The starting design is a 65-residue minibinder that lays two helices against acetolactate synthase from Alphaproteobacteria. The target sequence shown may be just one domain of that protein.

Starting design: SVESLKKIYRKLVSEVESLEDQFESPKELSPEEKEQFKEIIAILKAILEAFKAFIEALEKIEEEQ

Target: MRGAWAVALLTVSPAFGQELVPVPSGQPVTLQDVVLNAPGPAGLTARFRFVAPQIARFGGTIDFETAVADMDHLCATYALPRIDTITGPRPAEVVISLSDRPVEFGVITPEATQFFEAYSIQDGTCVWEAF

This is the structural model for those sequences.
């Protein structure tokens, strides 16, 4: 006595691939993750962490000045629209970081090239200003 | 030139803030190591503030010409 029925294959799982995020330089950029820190003296920080292989010290073609323009764009067009949906206190600060490889948050990774820009959010805009 | 120094300053700020970000996880550092790195970061930030003040002084001189 054998009643065996093939189980129908399950539906396709959501794709886990990294989607390219457009930036002015045209370099390939993908989001690694978003990290929200507890509020400090300056308020809540939202960290949008991206991978951008072409910023690498060896073999990369994107220097810091070019990457700054890309990070400014990412703050304005990627991060700002997404922070409007955060529940609780709205972030007072957005951090955009680029790394030439995936980097675990809070792990010291000296071999990775990392660029980092902190923006204050003023009147719905990303502001970086020191001078 | 002052503009070149401002670009260098922005890059140095990026490097220091990246280091500070890497040291914020309690999972990766002992309390003693975290305190030591906080002091190192504070020193680096003080150096950056002195560099910023130097650039601002040069900028004022340039504007007066």

All structures here are computer models, and every effect on binding is predicted from them rather than measured.

Helix 1 supplies most of the interface. Binder R10 lies against target F64 and W128 and forms salt bridges with target D72 and E117, while binder K7 pairs with target E65 and binder D21 with target R47. The binder's S14, E17, S18 and D21 gather around target F116, on a strand, and the end of the helix reaches the target loop bearing G106 and I108. Helix 2 brings binder K52, I55 and E56 to the target's last residue, F131, which binder K6 and Y9 also touch.

Each round makes one or more swaps in the parent, the best design so far.

## Round 1: R10G+K52M+E56R

As a variant of the parent, R10G+K52M+E56R is predicted to be a far weaker binder. It cannot be placed reliably on the target, so only the old contacts can guide us. Glycine removes the arginine that paired with target D72 and E117, and tends to destabilize helices. The other swaps alter residues resting on target F131. Losing R10 is a plausible cause, but is not tested alone. The parent stays.

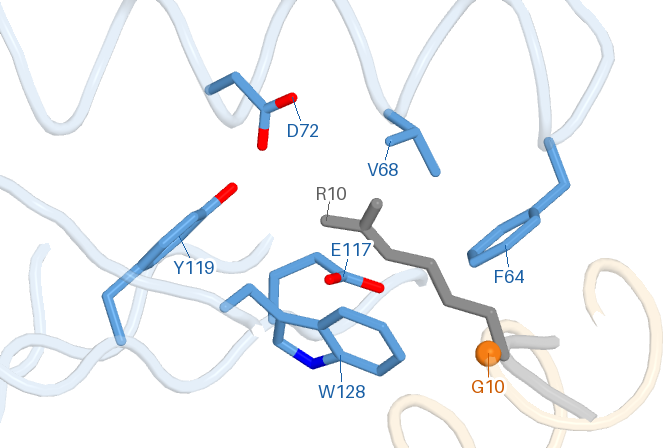
R10G, overlaid on the parent's pose near target F64, D72, E117 and W128, with the old side chain gray, the new residue orange and target residues blue. Only one of the repeated predictions is pictured each time, with dashes for its possible hydrogen bonds; the discussion ignores those that don't recur across predictions.

## Round 2: Q22I+F23D+E56F

Predicted binding by the Q22I+F23D+E56F variant trails that of the parent. Binder I22 still touches target I108, but its hydrocarbon side chain cannot make glutamine's hydrogen bond to the backbone of target T109. Binder D23 gives up target I108, and binder F56 leaves target F131. Any of these losses could outweigh a new hydrogen bond from binder E24 to target N37. The swaps are dropped.

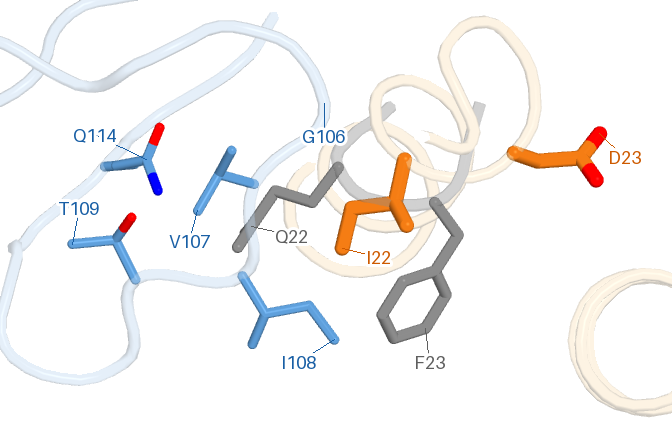
Q22I and F23D beside target G106, I108 and T109.

## Round 3: F51L

The F51L variant is expected to bind about as well as the parent. Neither the ring nor the smaller leucine at this helix 2 position keeps in contact with the target, which probably explains the tolerance. Binder L29 picks up target I108 without evident benefit, and F51 stays.

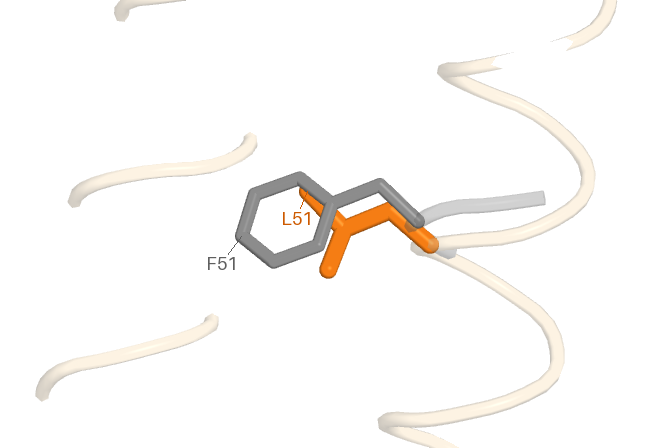
F51L, with no target residue near enough to show.

## Round 4: P26A

Were the binder to take on P26A, the predicted result would be a large improvement in binding. Proline, in the loop between the helices, has no lasting target contact, whereas alanine rests on target I108. Its neighbors adjust too: binder S25 moves from target G106 to F105, and binder K27 settles against target G106 with a hydrogen bond between their backbones.

Proline's ring restricts backbone geometry, so removing it plausibly lets the two loops fit together. A swap can thus matter through the residues around it. This variant becomes the parent.

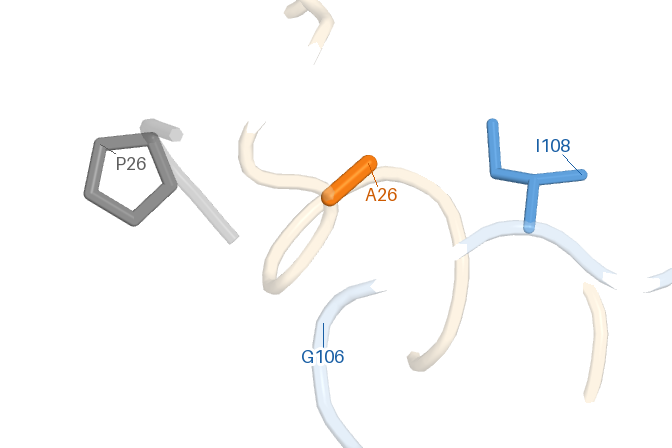
P26A near target G106 and I108, with the old binder overlaid on the new pose.

## Round 5: S25K

Provided S25K is present, the binder's hold on the target is predicted to loosen. Lysine keeps serine's contact with target F105 at the end of helix 1, but brings a positive charge close to target R47. Repulsion is the likely cost, so the swap is set aside.

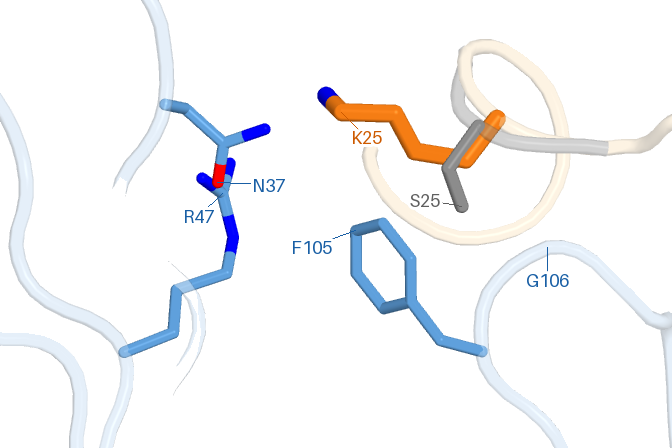
S25K beside target R47, F105 and G106.

## Round 6: K11E+S25N+E28Q

As a variant of the parent, K11E+S25N+E28Q is a stronger binder in the prediction. Binder position 11 reverses charge yet still lies on target F64. Binder N25 keeps the contact with target F105, using a polar, uncharged side chain. In the binder's loop, Q28 loses glutamate's packing and backbone hydrogen bond with target I108. These contacts do not explain the gain, and no single swap can be credited. All three join P26A in the new parent.

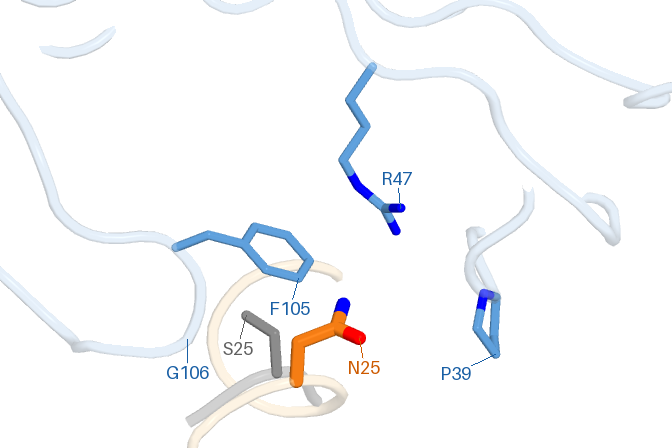
S25N near target R47, F105 and G106.

## Round 7: F23Y

Computed binding by the F23Y variant resembles that of the parent. Both rings lie against target I108, and tyrosine's hydroxyl finds no new partner. The shared aromatic surface appears to be what this contact uses. F23 is retained.

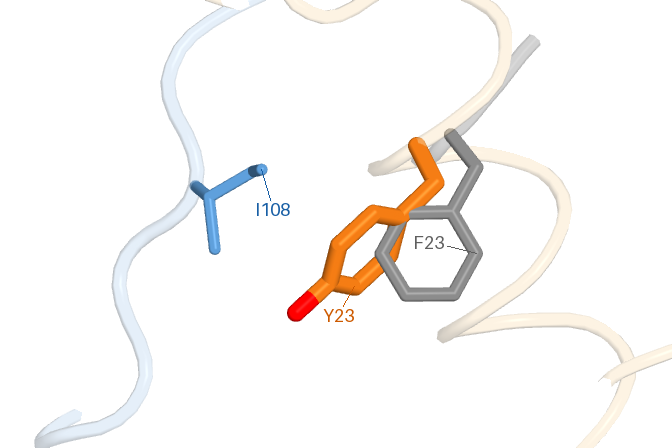
F23Y next to target I108.

## Round 8: E17M

The E17M variant is expected to bind less tightly than the parent. Glutamate, midway along helix 1, touches target F116; methionine also reaches target A118, A130 and F131. Binder V13 and K45 gain contacts at that end of the target, but binder K6 and Y9 lose target F131, and Y9 loses target A130 too. The added hydrophobic packing seems to displace a better arrangement. E17 stays.

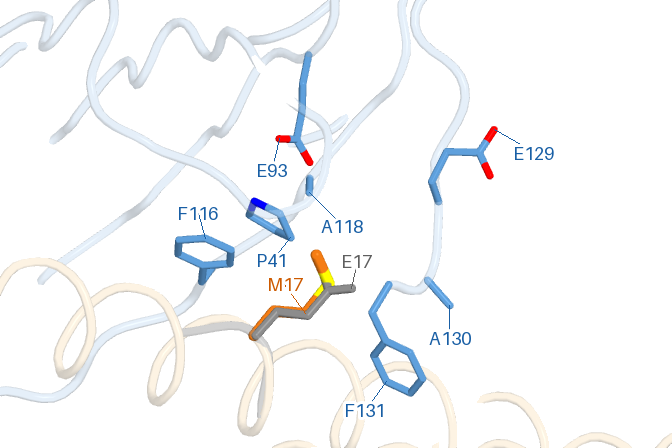
E17M among target F116, A118, A130 and F131.

## Round 9: S18N

Were the binder to take on S18N, the model suggests essentially no change in binding. Asparagine sits against target F116 as serine does. A slightly larger polar group apparently fits here without adding anything, and the parent keeps S18.

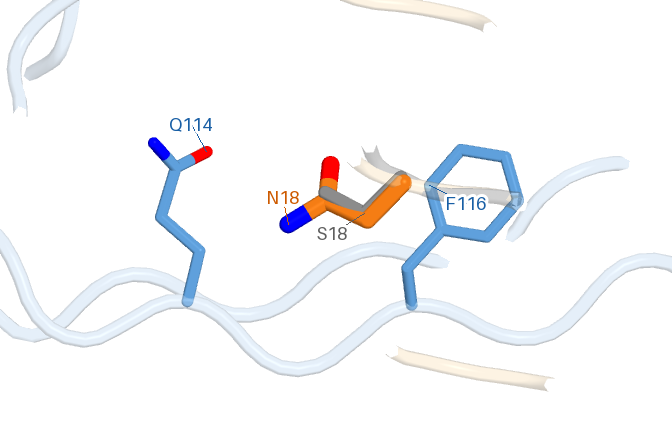
S18N beside target Q114 and F116.

## Round 10: D21Y

With D21Y present, the binder's predicted hold loosens sharply. Aspartate forms a salt bridge with target R47 while touching target F116. Tyrosine lies against both, but has no negative charge to offer the arginine. The lost pairing is the likeliest explanation, and a new hydrogen bond from binder Q28 to the backbone of target I108 does not make up for it. D21 stays.

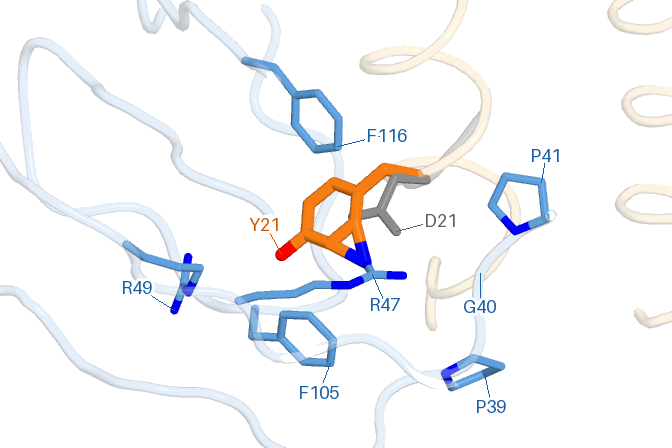
D21Y near target R47, F105 and F116.

## Round 11: S18V+N25L+K52L

As a variant of the parent, S18V+N25L+K52L is computed to be a much weaker binder. All three positions turn hydrophobic. Binder V18 shifts from target F116 to Q114, and binder L25 stays on target F105. Binder L52 loses lysine's hydrogen bond to the target A130 backbone and its packing on target F131. Binder K6 and Y9 also leave F131, and binder K27 stops packing against target G106. The disruption is too widespread to assign to one swap, and none is kept.

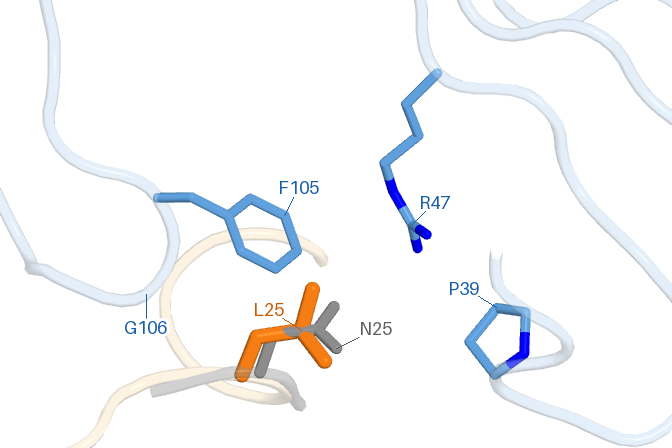
N25L beside target R47, F105 and G106.

## Round 12: D21W

Modelled binding by the D21W variant falls short of the parent's. Tryptophan spreads across target A38, T45, R47 and F116, but the salt bridge is gone. Its broader packing may be why it costs less than tyrosine, though neither ring appears to replace a charge opposite target R47. The parent is unchanged.

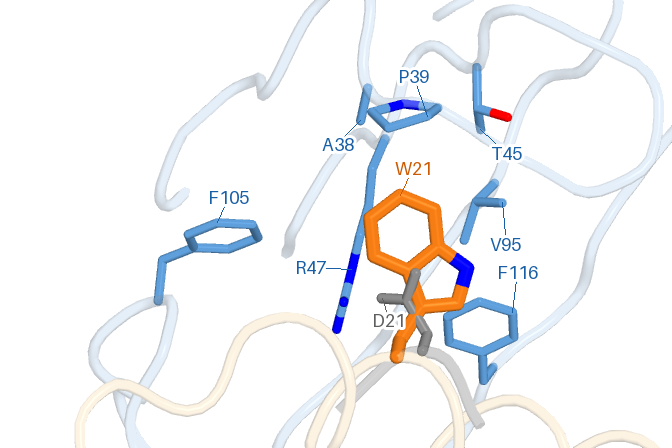
D21W among target A38, T45, R47 and F116.

## Round 13: Y9Q+V13N+D21T

The Y9Q+V13N+D21T variant should, by prediction, bind less tightly than the parent. Binder Y9 covers target W128, A130 and F131, whereas glutamine only grazes A130. Binder N13 engages more than valine did, touching target W128 and F131 and hydrogen bonding to the F131 backbone, but binder K6 and K52 lose their contacts there. Binder T21 keeps target F116 without the salt bridge to target R47. Lost aromatic packing and lost charge may both contribute, and the swaps are discarded.

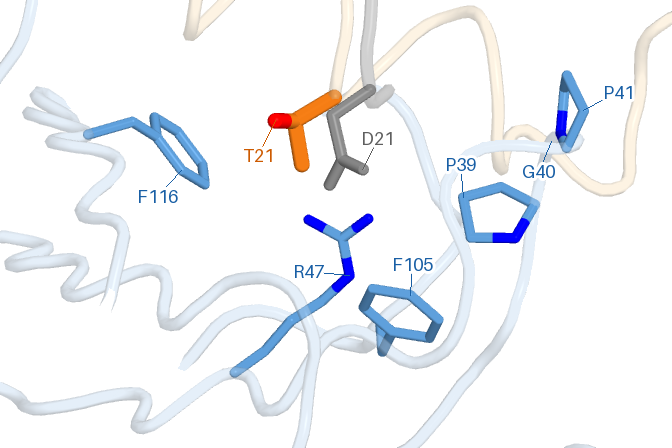
D21T near target R47, F105 and F116.

## Round 14: Y9Q+V13N+E17M

Were the binder to take on Y9Q+V13N+E17M, the expected result would be a large loss of binding. Binder Q9 again only brushes target A130, N13 bonds to the backbone of target F131, and binder K6 and K52 disengage. Binder M17 now touches target A118 in place of F116. The loss exceeds that of E17M alone, suggesting that Y9Q+V13N carries a cost even with D21 intact. The parent stands.

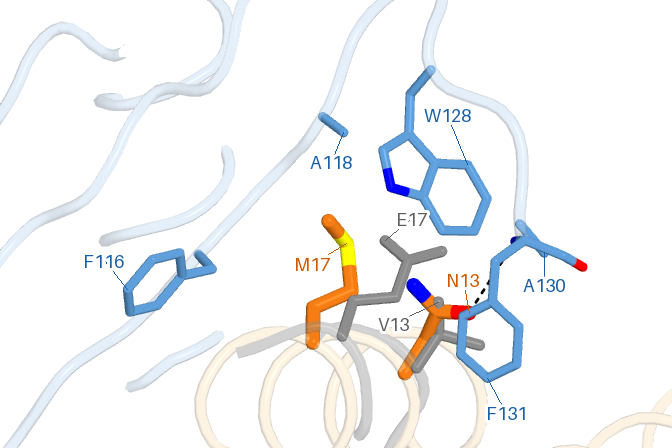
V13N and E17M near target F116, A118, W128, A130 and F131.

## Round 15: I43T

Provided I43T is present, the binder's grip is predicted to hold about steady. Neither isoleucine nor the more polar threonine makes a persistent target contact from this helix 2 position, consistent with the lack of effect. The swap is not carried forward.

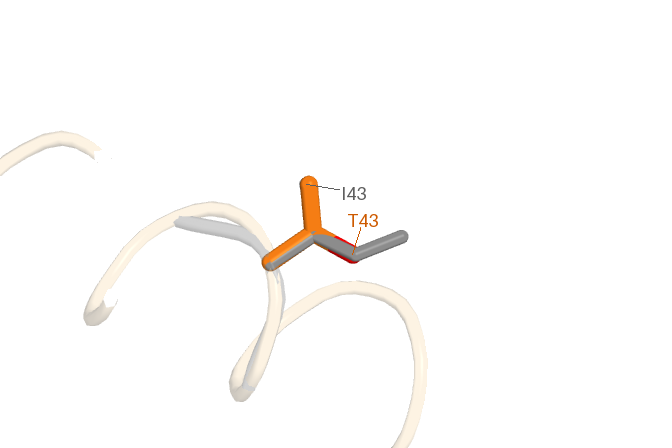
I43T, with no target residue within drawing distance.

## Round 16: S18N+N25G+E64G

As a variant of the parent, S18N+N25G+E64G is a weaker binder in the model. Binder N18 stays on target F116, and that swap was neutral alone. Binder G25 loses target F105 and only skims G106, while binder position 64 has no stable target contact either way. Binder S14 gains a hydrogen bond to target E117. The cost may lie in the lost packing or in glycines loosening the helices. The parent is kept.

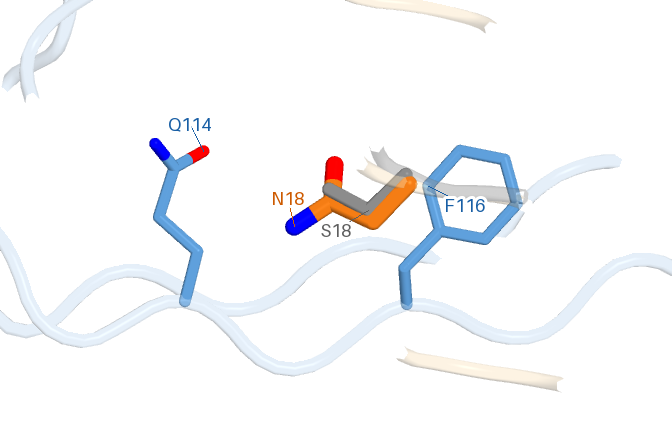
S18N next to target Q114 and F116.

## Round 17: E11F

Predicted binding by the E11F variant is close to that of the parent. Phenylalanine touches target F64, just as glutamate and lysine do at this position, and binder R10 adds packing against target E117. Placing one aromatic ring beside another brings no evident reward here, so E11 remains.

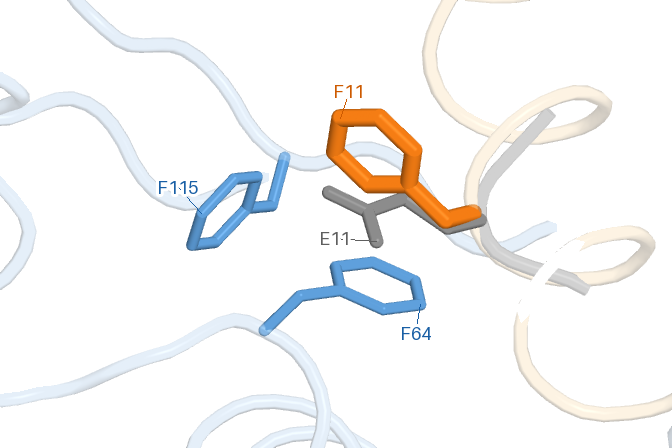
E11F beside target F64 and F115.

## Round 18: K6I+S14G+E17F

The K6I+S14G+E17F variant is expected to bind far less tightly than the parent. Binder I6 loses target F131. Binder G14 gives up serine's packing on target F64 and its hydrogen bond to the target F116 backbone. Binder F17 moves from target F116 to A118, A130 and F131, and binder V13 and V16 take up F131 as Y9 and K52 leave it. This echoes E17M, although the three effects cannot be separated. The swaps are dropped.

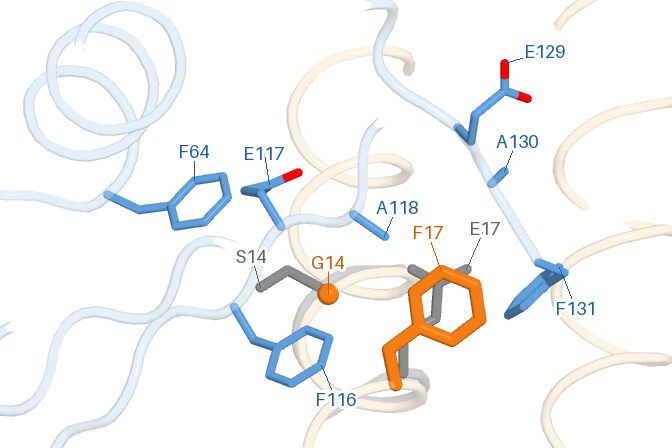
E17F and S14G near target F64, F116, A118, A130 and F131.

## The final design and what the target favors

The best design is the parent from round 6, carrying K11E+S25N+P26A+E28Q. It is predicted to bind far better than the start, and its interface is modelled with confidence.

Final design: SVESLKKIYRELVSEVESLEDQFENAKQLSPEEKEQFKEIIAILKAILEAFKAFIEALEKIEEEQ

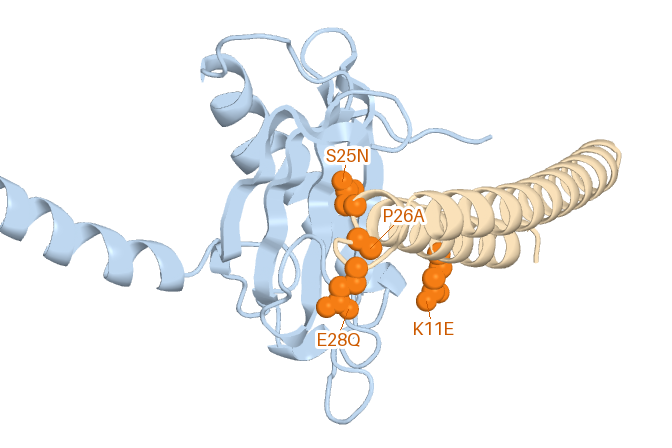
The final complex, with the target pale blue, the binder pale orange and the side chains of K11E+S25N+P26A+E28Q as orange spheres.

The predictions favor a helix 1 that matches the target's charges: binder R10 facing target D72 and E117, and binder D21 facing target R47. The evidence is most direct at position 21, where aromatic replacements lower predicted binding on their own. Binder K7 also pairs with target E65, but is never varied.

Around target F116, they favor polar binder residues: S14 for its hydrogen bond, E17, and serine or asparagine at 18. At target A130 and F131, they favor preserving the arrangement of binder K6, aromatic Y9 and hydrogen-bonding K52, alongside I55 and E56.

Near the target's 104–108 loop, the preferred binder has an aromatic ring at 23, a small, neutral polar residue at 25 and, above all, alanine in place of proline at 26. In the final model, binder K27 bonds to the backbone of target G106 and forms a salt bridge with target E104. Binder positions 11, 43 and 51 tolerate the swaps tried.

The predictions argue against a positive charge near target R47, large hydrophobic residues at binder position 17 and, on the evidence of combined swaps only, glycine along the contact face of helix 1. Extra packing is a poor trade here when it costs a salt bridge or displaces existing contacts.